User: The target is a nucleotidyltransferase domain-containing protein from Bdellovibrionales.

Target sequence: MGLLRLSKNPVGFDPIVKAKGIVQSIPSKALIRSARIFGSAVSGNMTPDSDLDILLTFDNLNNLELVKNEIFYVIKVDIAIDWIFKIHDDYELNKDIGGVCFEAAHYGKDIL

Starting nanobody, numbered sequentially along the chain: EVQLVESGGGLVQAGGSLRLSCVASGIIIRGHILAWYRQPPGNERDWVATIYKSLSGEADSVKGRFTVSRDNAKNTLYLQMNSLEPEDTATYYCWDAQEHIWGQGTLVTVSS

A model of the two together, with the target as the first chain:
Amino acid sequence: MGLLRLSKNPVGFDPIVKAKGIVQSIPSKALIRSARIFGSAVSGNMTPDSDLDILLTFDNLNNLELVKNEIFYVIKVDIAIDWIFKIHDDYELNKDIGGVCFEAAHYGKDIL
Amino acid sequence: EVQLVESGGGLVQAGGSLRLSCVASGIIIRGHILAWYRQPPGNERDWVATIYKSLSGEADSVKGRFTVSRDNAKNTLYLQMNSLEPEDTATYYCWDAQEHIWGQGTLVTVSS
């Protein structure tokens, strides 16, 4: 049922596979420390109006800002994405406390 | 006509240095995301370095040896390549992310 349920996704695509492809299309993807998809794409509650929720972490602010601007100017996608950018150490500090880092860490999947 | 033209490639001994230039015409590169890629013989094009305003990043394989920079007054992107190794042998291309254009490439050959 789990794998068959993925083939019957109500939005007509596999959001994990889609998100992996999008991240792999980022020119400076080597600067990404980690990438997690979470939210409705993982829980199976996606609707046609749902965004993909993707959290990216970086070793430092320079890498974060560089990739963030590449995404803004260069990445062309046919689905709405809610991008969250974090310094990896901040993500690690917060991932067991709460908020978006907790959701990505505990209910997300690695897509790098 | 919009063009990027690389120059400065050549034959150099291991341990040597080269400075590559990429002159843009038909566009103003100020504020653009600019990158260097390289294609080793018989291999795919690999990311080397990106610059955006005061931000820059380099691939791990060249970090500490290569420096990307720009001169907006000359509409030119640079790659300073130090401590060259035979593995750096490749055709080097500049790329403008916003215009989605590549230069023609300049060959760098590093001999032992």

Reply: Every structure and effect here is a prediction, and none comes from a binding measurement.

User: What does I33T+S56R+Q98E do to the nanobody?

Reply: I33, in CDR1, packs against the target's helical residues N69, E70 and Y73. S56, in CDR2, makes a backbone hydrogen bond to target N62, and Q98, in CDR3, rests on Y73. Predicted affinity falls sharply, and no reliable pose emerges. Losing hydrophobic surface at 33 may contribute, but the mutations cannot be judged separately. The starting design remains the reference.

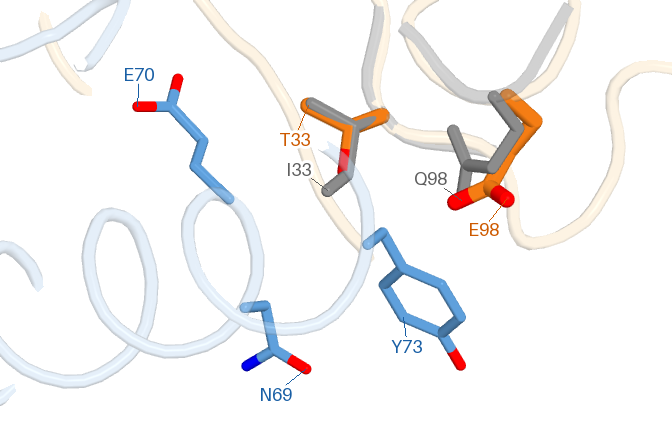
I33T and Q98E, overlaid on the earlier pose near N69, E70 and Y73, with old side chains gray, new ones orange and target residues blue. These views use one predicted model apiece and draw its polar contacts as dashes; the text counts only contacts that most of the models share.

User: And I33K alone?

Reply: This replaces the same isoleucine against N69, E70 and Y73. The predicted effect is strongly negative, with no dependable placement of the binder. Lysine could in principle pair with target E70, but the site probably needs compact, nonpolar packing more than a charge.

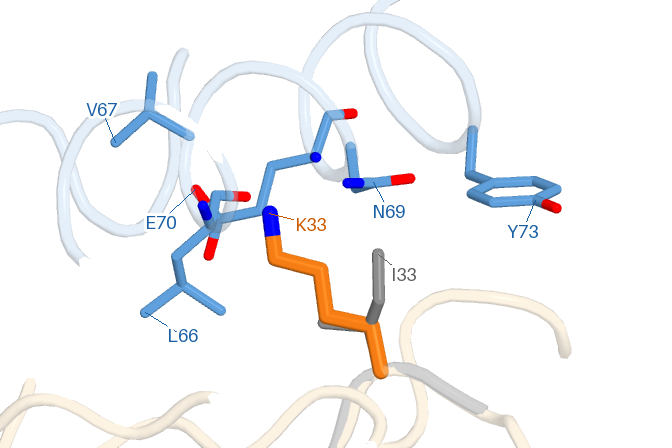
I33K, overlaid on the earlier pose beside target L66, V67, N69, E70 and Y73.

User: What about I33V+T50V+L55S?

Reply: Besides I33, this changes two CDR2 residues. T50 hydrogen-bonds to target loop residue S28 and touches L66, while L55 lies against target N62, E65 and L66. Predicted affinity drops steeply, and the pose becomes uncertain. Valine lacks threonine's hydroxyl and the other two side chains shrink, so both hydrogen bonding and packing may suffer.

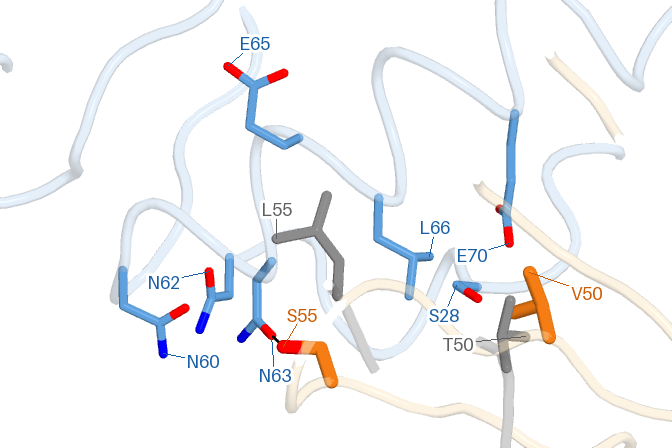
T50V and L55S with nearby target residues, including S28, N62, E65 and L66.

User: How does Q98M fare?

Reply: Q98 sits against target Y73. The predicted effect is positive, and this variant becomes the reference. M98 keeps that contact, and the binder's A97 now reaches target V74, although W95 loses V74 and I33 loses N69. Methionine's flexible, nonpolar chain probably suits the aromatic ring better than a polar amide does.

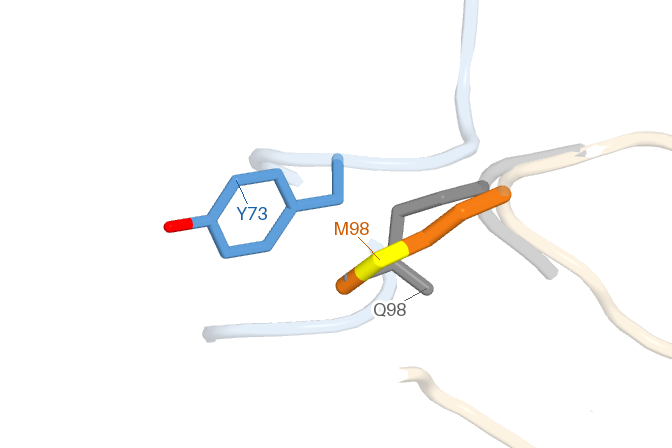
Q98M next to target Y73.

User: What happens with L55F?

Reply: L55 fits against the target's N62, E65 and L66. There is a large fall in predicted affinity, and the binder has no convincing pose. Phenylalanine is also hydrophobic, so its bigger, flatter shape is the likely problem.

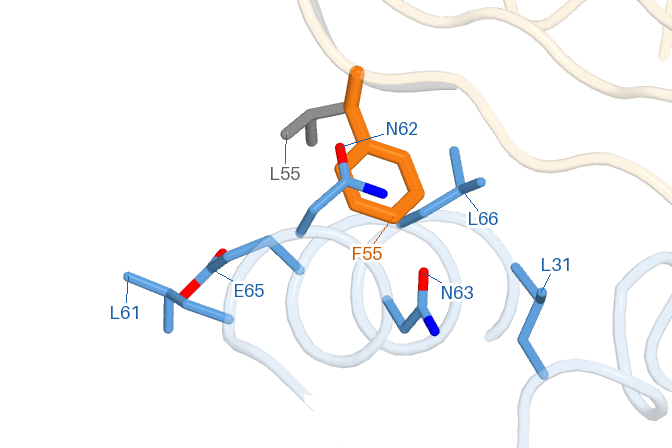
L55F, overlaid on the earlier pose among target residues including N62, E65 and L66.

User: And M98P?

Reply: M98 leans on target Y73. Predicted affinity falls a long way. P98 only grazes the tyrosine, probably because its ring lacks methionine's reach, and it may also constrain the CDR3 backbone.

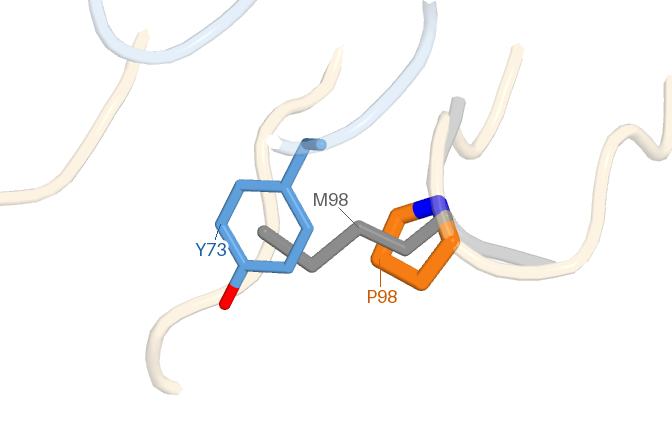
M98P beside target Y73.

User: What does S56L+G57L do?

Reply: S56 provides the backbone bond to target N62, and its neighbor G57 just brushes target L31 and L66. The predicted effect is heavily negative, leaving the pose unresolved. Two leucines may crowd this stretch of CDR2, or the loop may need glycine's flexibility.

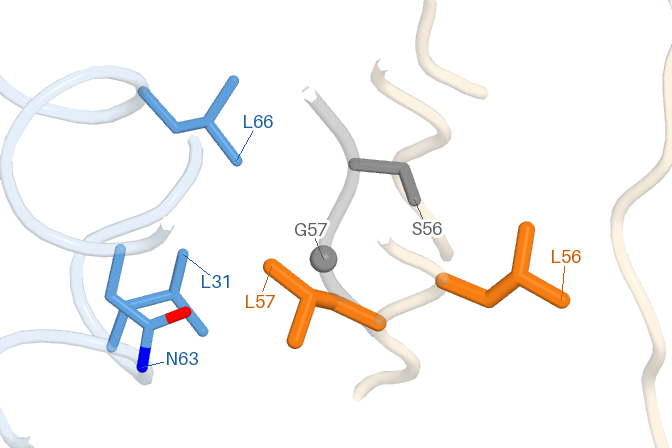
S56L and G57L near target L31, N63 and L66.

User: How about L55Q?

Reply: Again the leucine against target N62, E65 and L66 is replaced. Predicted affinity declines sharply, and no trustworthy pose appears. Despite the polar neighbors, an amide seems a poor substitute, perhaps because leucine covers L66 and the nonpolar stems of the other side chains.

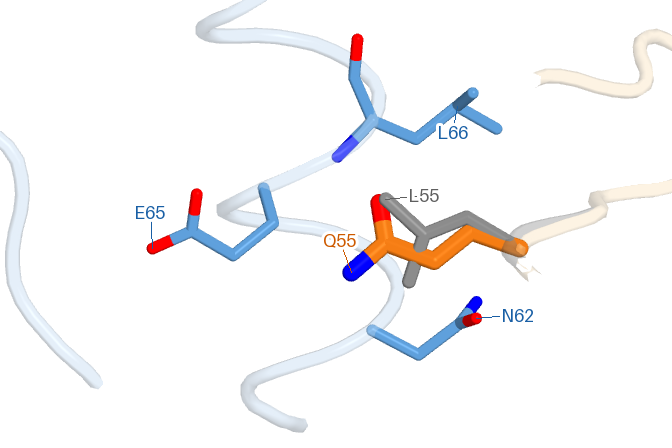
L55Q, overlaid on the earlier pose by target N62, E65 and L66.

User: What comes of T50I+W95F+M98K?

Reply: T50 bonds to target S28 and touches L66. In CDR3, W95 packs against target P27 and M98 against Y73. The combination has a large negative predicted effect and cannot be placed reliably. It removes a hydroxyl, shrinks an aromatic ring system and puts a charge by Y73, any of which could matter.

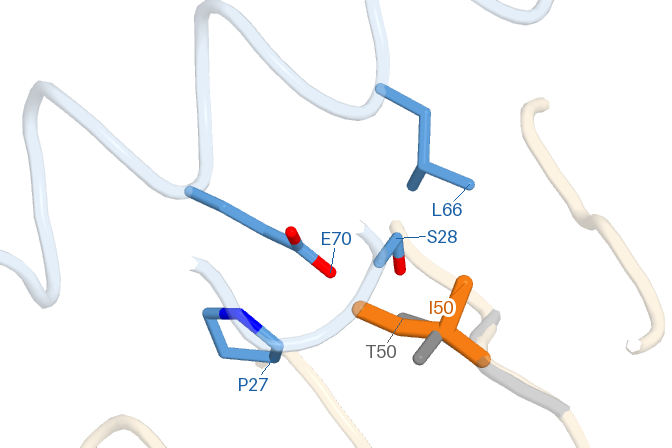
T50I, overlaid on the earlier pose near target P27, S28, L66 and E70.

User: And R30E+S56T?

Reply: R30, in CDR1, has no lasting contact with the target, while S56 makes the backbone bond to N62. Predicted affinity rises, so both mutations join Q98M in the reference. T56 keeps the bond, and E30 likewise makes no lasting contact. The contacts don't explain the gain, and neither mutation can be credited alone.

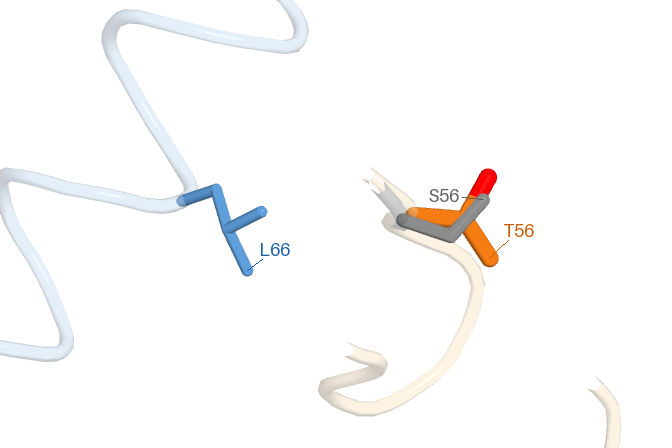
S56T near target L66.

User: What does T50M+Y52L+L55Q give?

Reply: All are in CDR2. T50 meets target S28 and L66, Y52 now simply packs against N69, and L55 covers N62, E65 and L66. The predicted effect is strongly negative, with no settled pose. L55Q was already damaging alone, so this round says little about the other two.

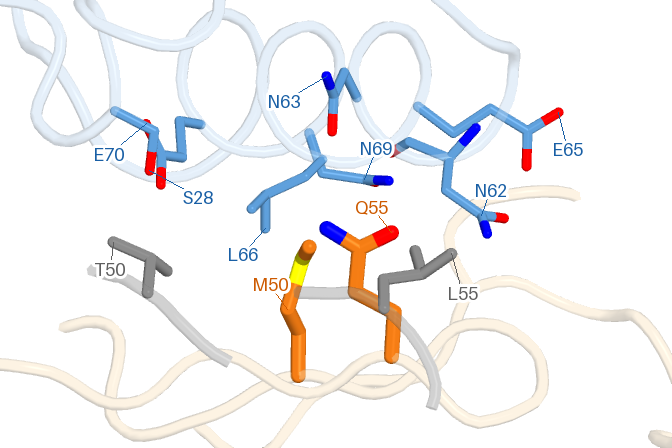
T50M and L55Q with target residues including S28, N62, E65 and L66.

User: What about I33L+Y52G+L55T?

Reply: In the reference, I33 touches target E70 and Y73, Y52 touches N69, and L55 touches N62, E65 and L66. Predicted affinity falls substantially, and the binder shifts. L33 moves onto the patch that L55 held, T55 hydrogen-bonds to N62, and G52 scarcely reaches N62.

The binder's Y37 picks up target P27 and W95 regains V74, but W47 loses target A30, and the T50–S28 and T56–N62 bonds disappear. The original side chains probably help hold the binder in register along the helix, and the new contacts do not make up for the lost ones.

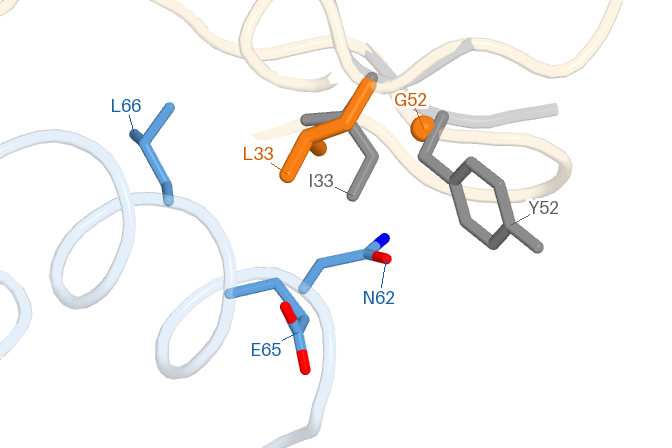
I33L and Y52G near target N62, E65 and L66, with the old binder overlaid on the new pose.

User: How does I29L+Y52F+E99L fare?

Reply: I29 in CDR1 and E99 in CDR3 make no persistent target contact, and Y52 packs against N69. The predicted effect is positive, and all three enter the reference. F52 packs against both N69 and Y73, while neither leucine engages the target steadily. Dropping the hydroxyl may let the ring settle closer to Y73, though this round does not isolate Y52F.

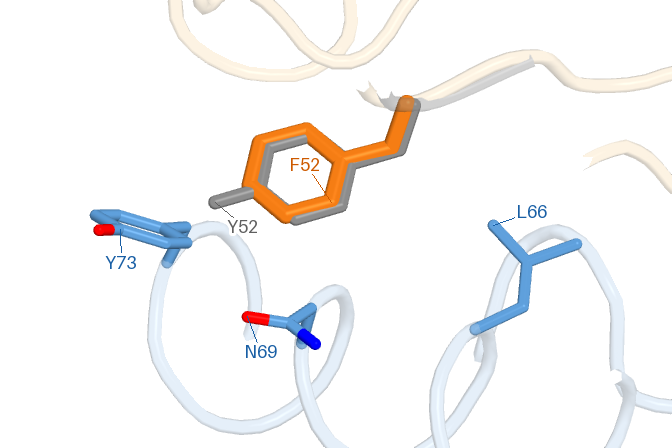
Y52F with target L66, N69 and Y73.

User: And S54K+T56S+E58Y?

Reply: Within CDR2, S54 has no stable target contact, T56 bonds through its backbone to N62, and E58 skims L31. Predicted affinity is essentially unchanged, so the reference stays. S56 keeps the bond, K54 makes no stable contact, and Y58 still only skims L31. A backbone bond can plausibly be made with either small residue, and the other two positions appear peripheral.

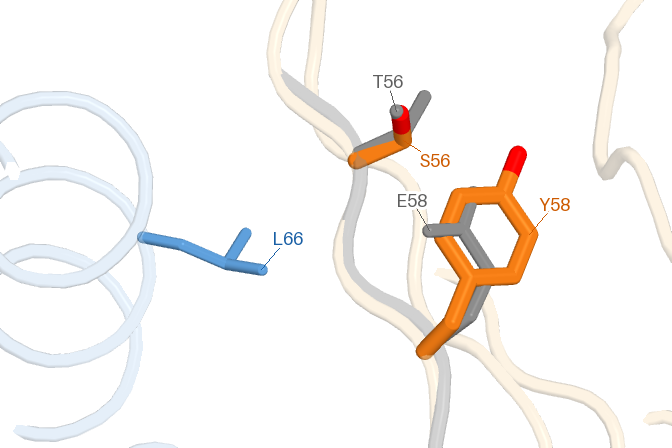
T56S and E58Y near target L66.

User: What does I33G+T56N do?

Reply: I33 is by now back against target N69 as well as E70 and Y73, and T56 holds the bond to N62. Predicted affinity drops markedly, and the pose is no longer dependable. Glycine probably leaves a gap against the helix, though N56 may share the blame.

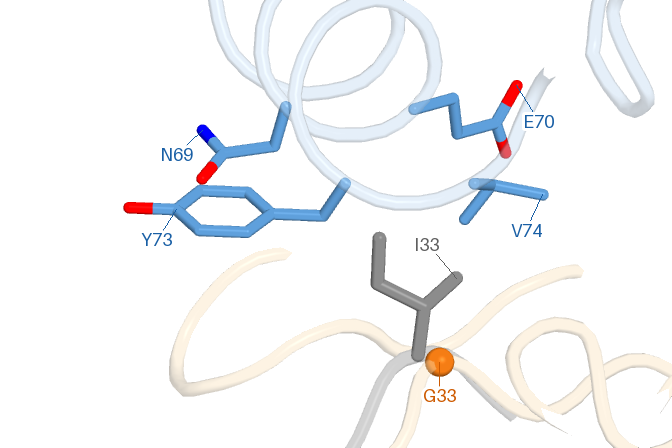
I33G beside target N69, E70, Y73 and V74.

User: How about L55P+M98Q?

Reply: L55 spans target N62, E65 and L66, and M98 rests on Y73. The predicted effect is large and negative. P55 keeps only L66, while Q98 still touches Y73. Both mutations probably cost something, since proline covers less of the helix and glutamine undoes an earlier gain.

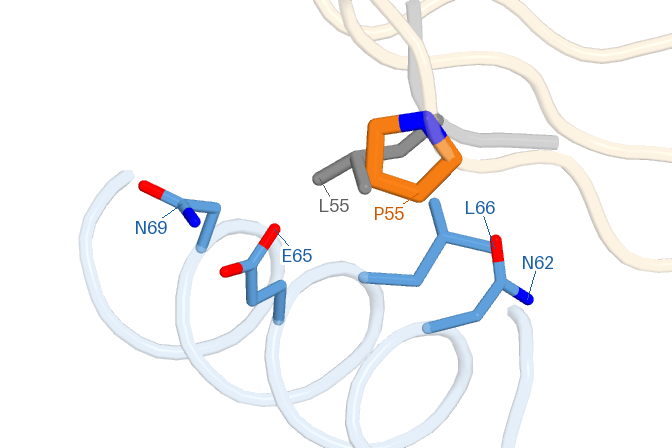
L55P near target N62, E65, L66 and N69.

User: Which design is best overall?

Reply: The reference carrying I29L+R30E+Y52F+S56T+Q98M+E99L. Its predicted affinity is far above that of the starting design, and its interface is modelled with confidence.

Final sequence: EVQLVESGGGLVQAGGSLRLSCVASGIILEGHILAWYRQPPGNERDWVATIFKSLTGEADSVKGRFTVSRDNAKNTLYLQMNSLEPEDTATYYCWDAMLHIWGQGTLVTVSS

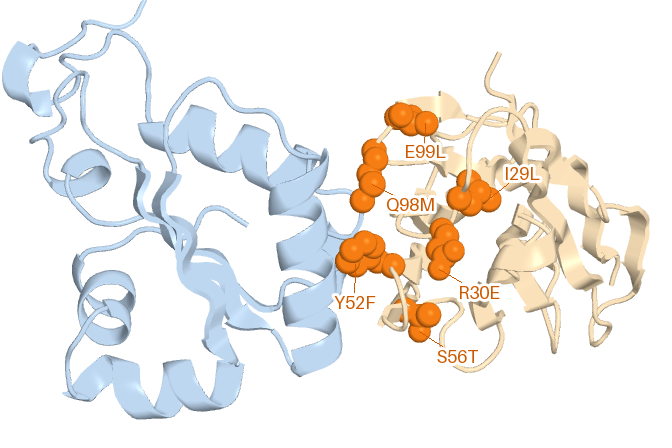
The whole final complex, with the target pale blue, the binder pale orange and side chains that differ from the start as orange spheres.

User: What does this target want from a binder?

Reply: The predictions favor well-fitted nonpolar side chains along the target's helical face from N62 to V74. On the binder, that means leucine at 55 against N62, E65 and L66, and isoleucine at 33 against N69, E70 and Y73. Methionine at 98 is favored against Y73, with F52 packing on N69 and Y73 and A97 on V74.

Around the neighboring target loop, the favored design keeps W95 on P27, framework W47 on S28, A30 and L31, and the T50 hydroxyl bonded to S28. Serine or threonine at 56 preserves the backbone bond to N62. The evidence is thinner here, because W47 is never varied and 50, 56 and 95 change only in combinations.

The clearest things to avoid are lysine at 33, phenylalanine or glutamine at 55, and proline at 98, each of which sharply lowers predicted affinity alone. Combinations that shrink 33, replace T50 or add bulk at 56 and 57 are also disfavored, while 54 and 58 appear more tolerant.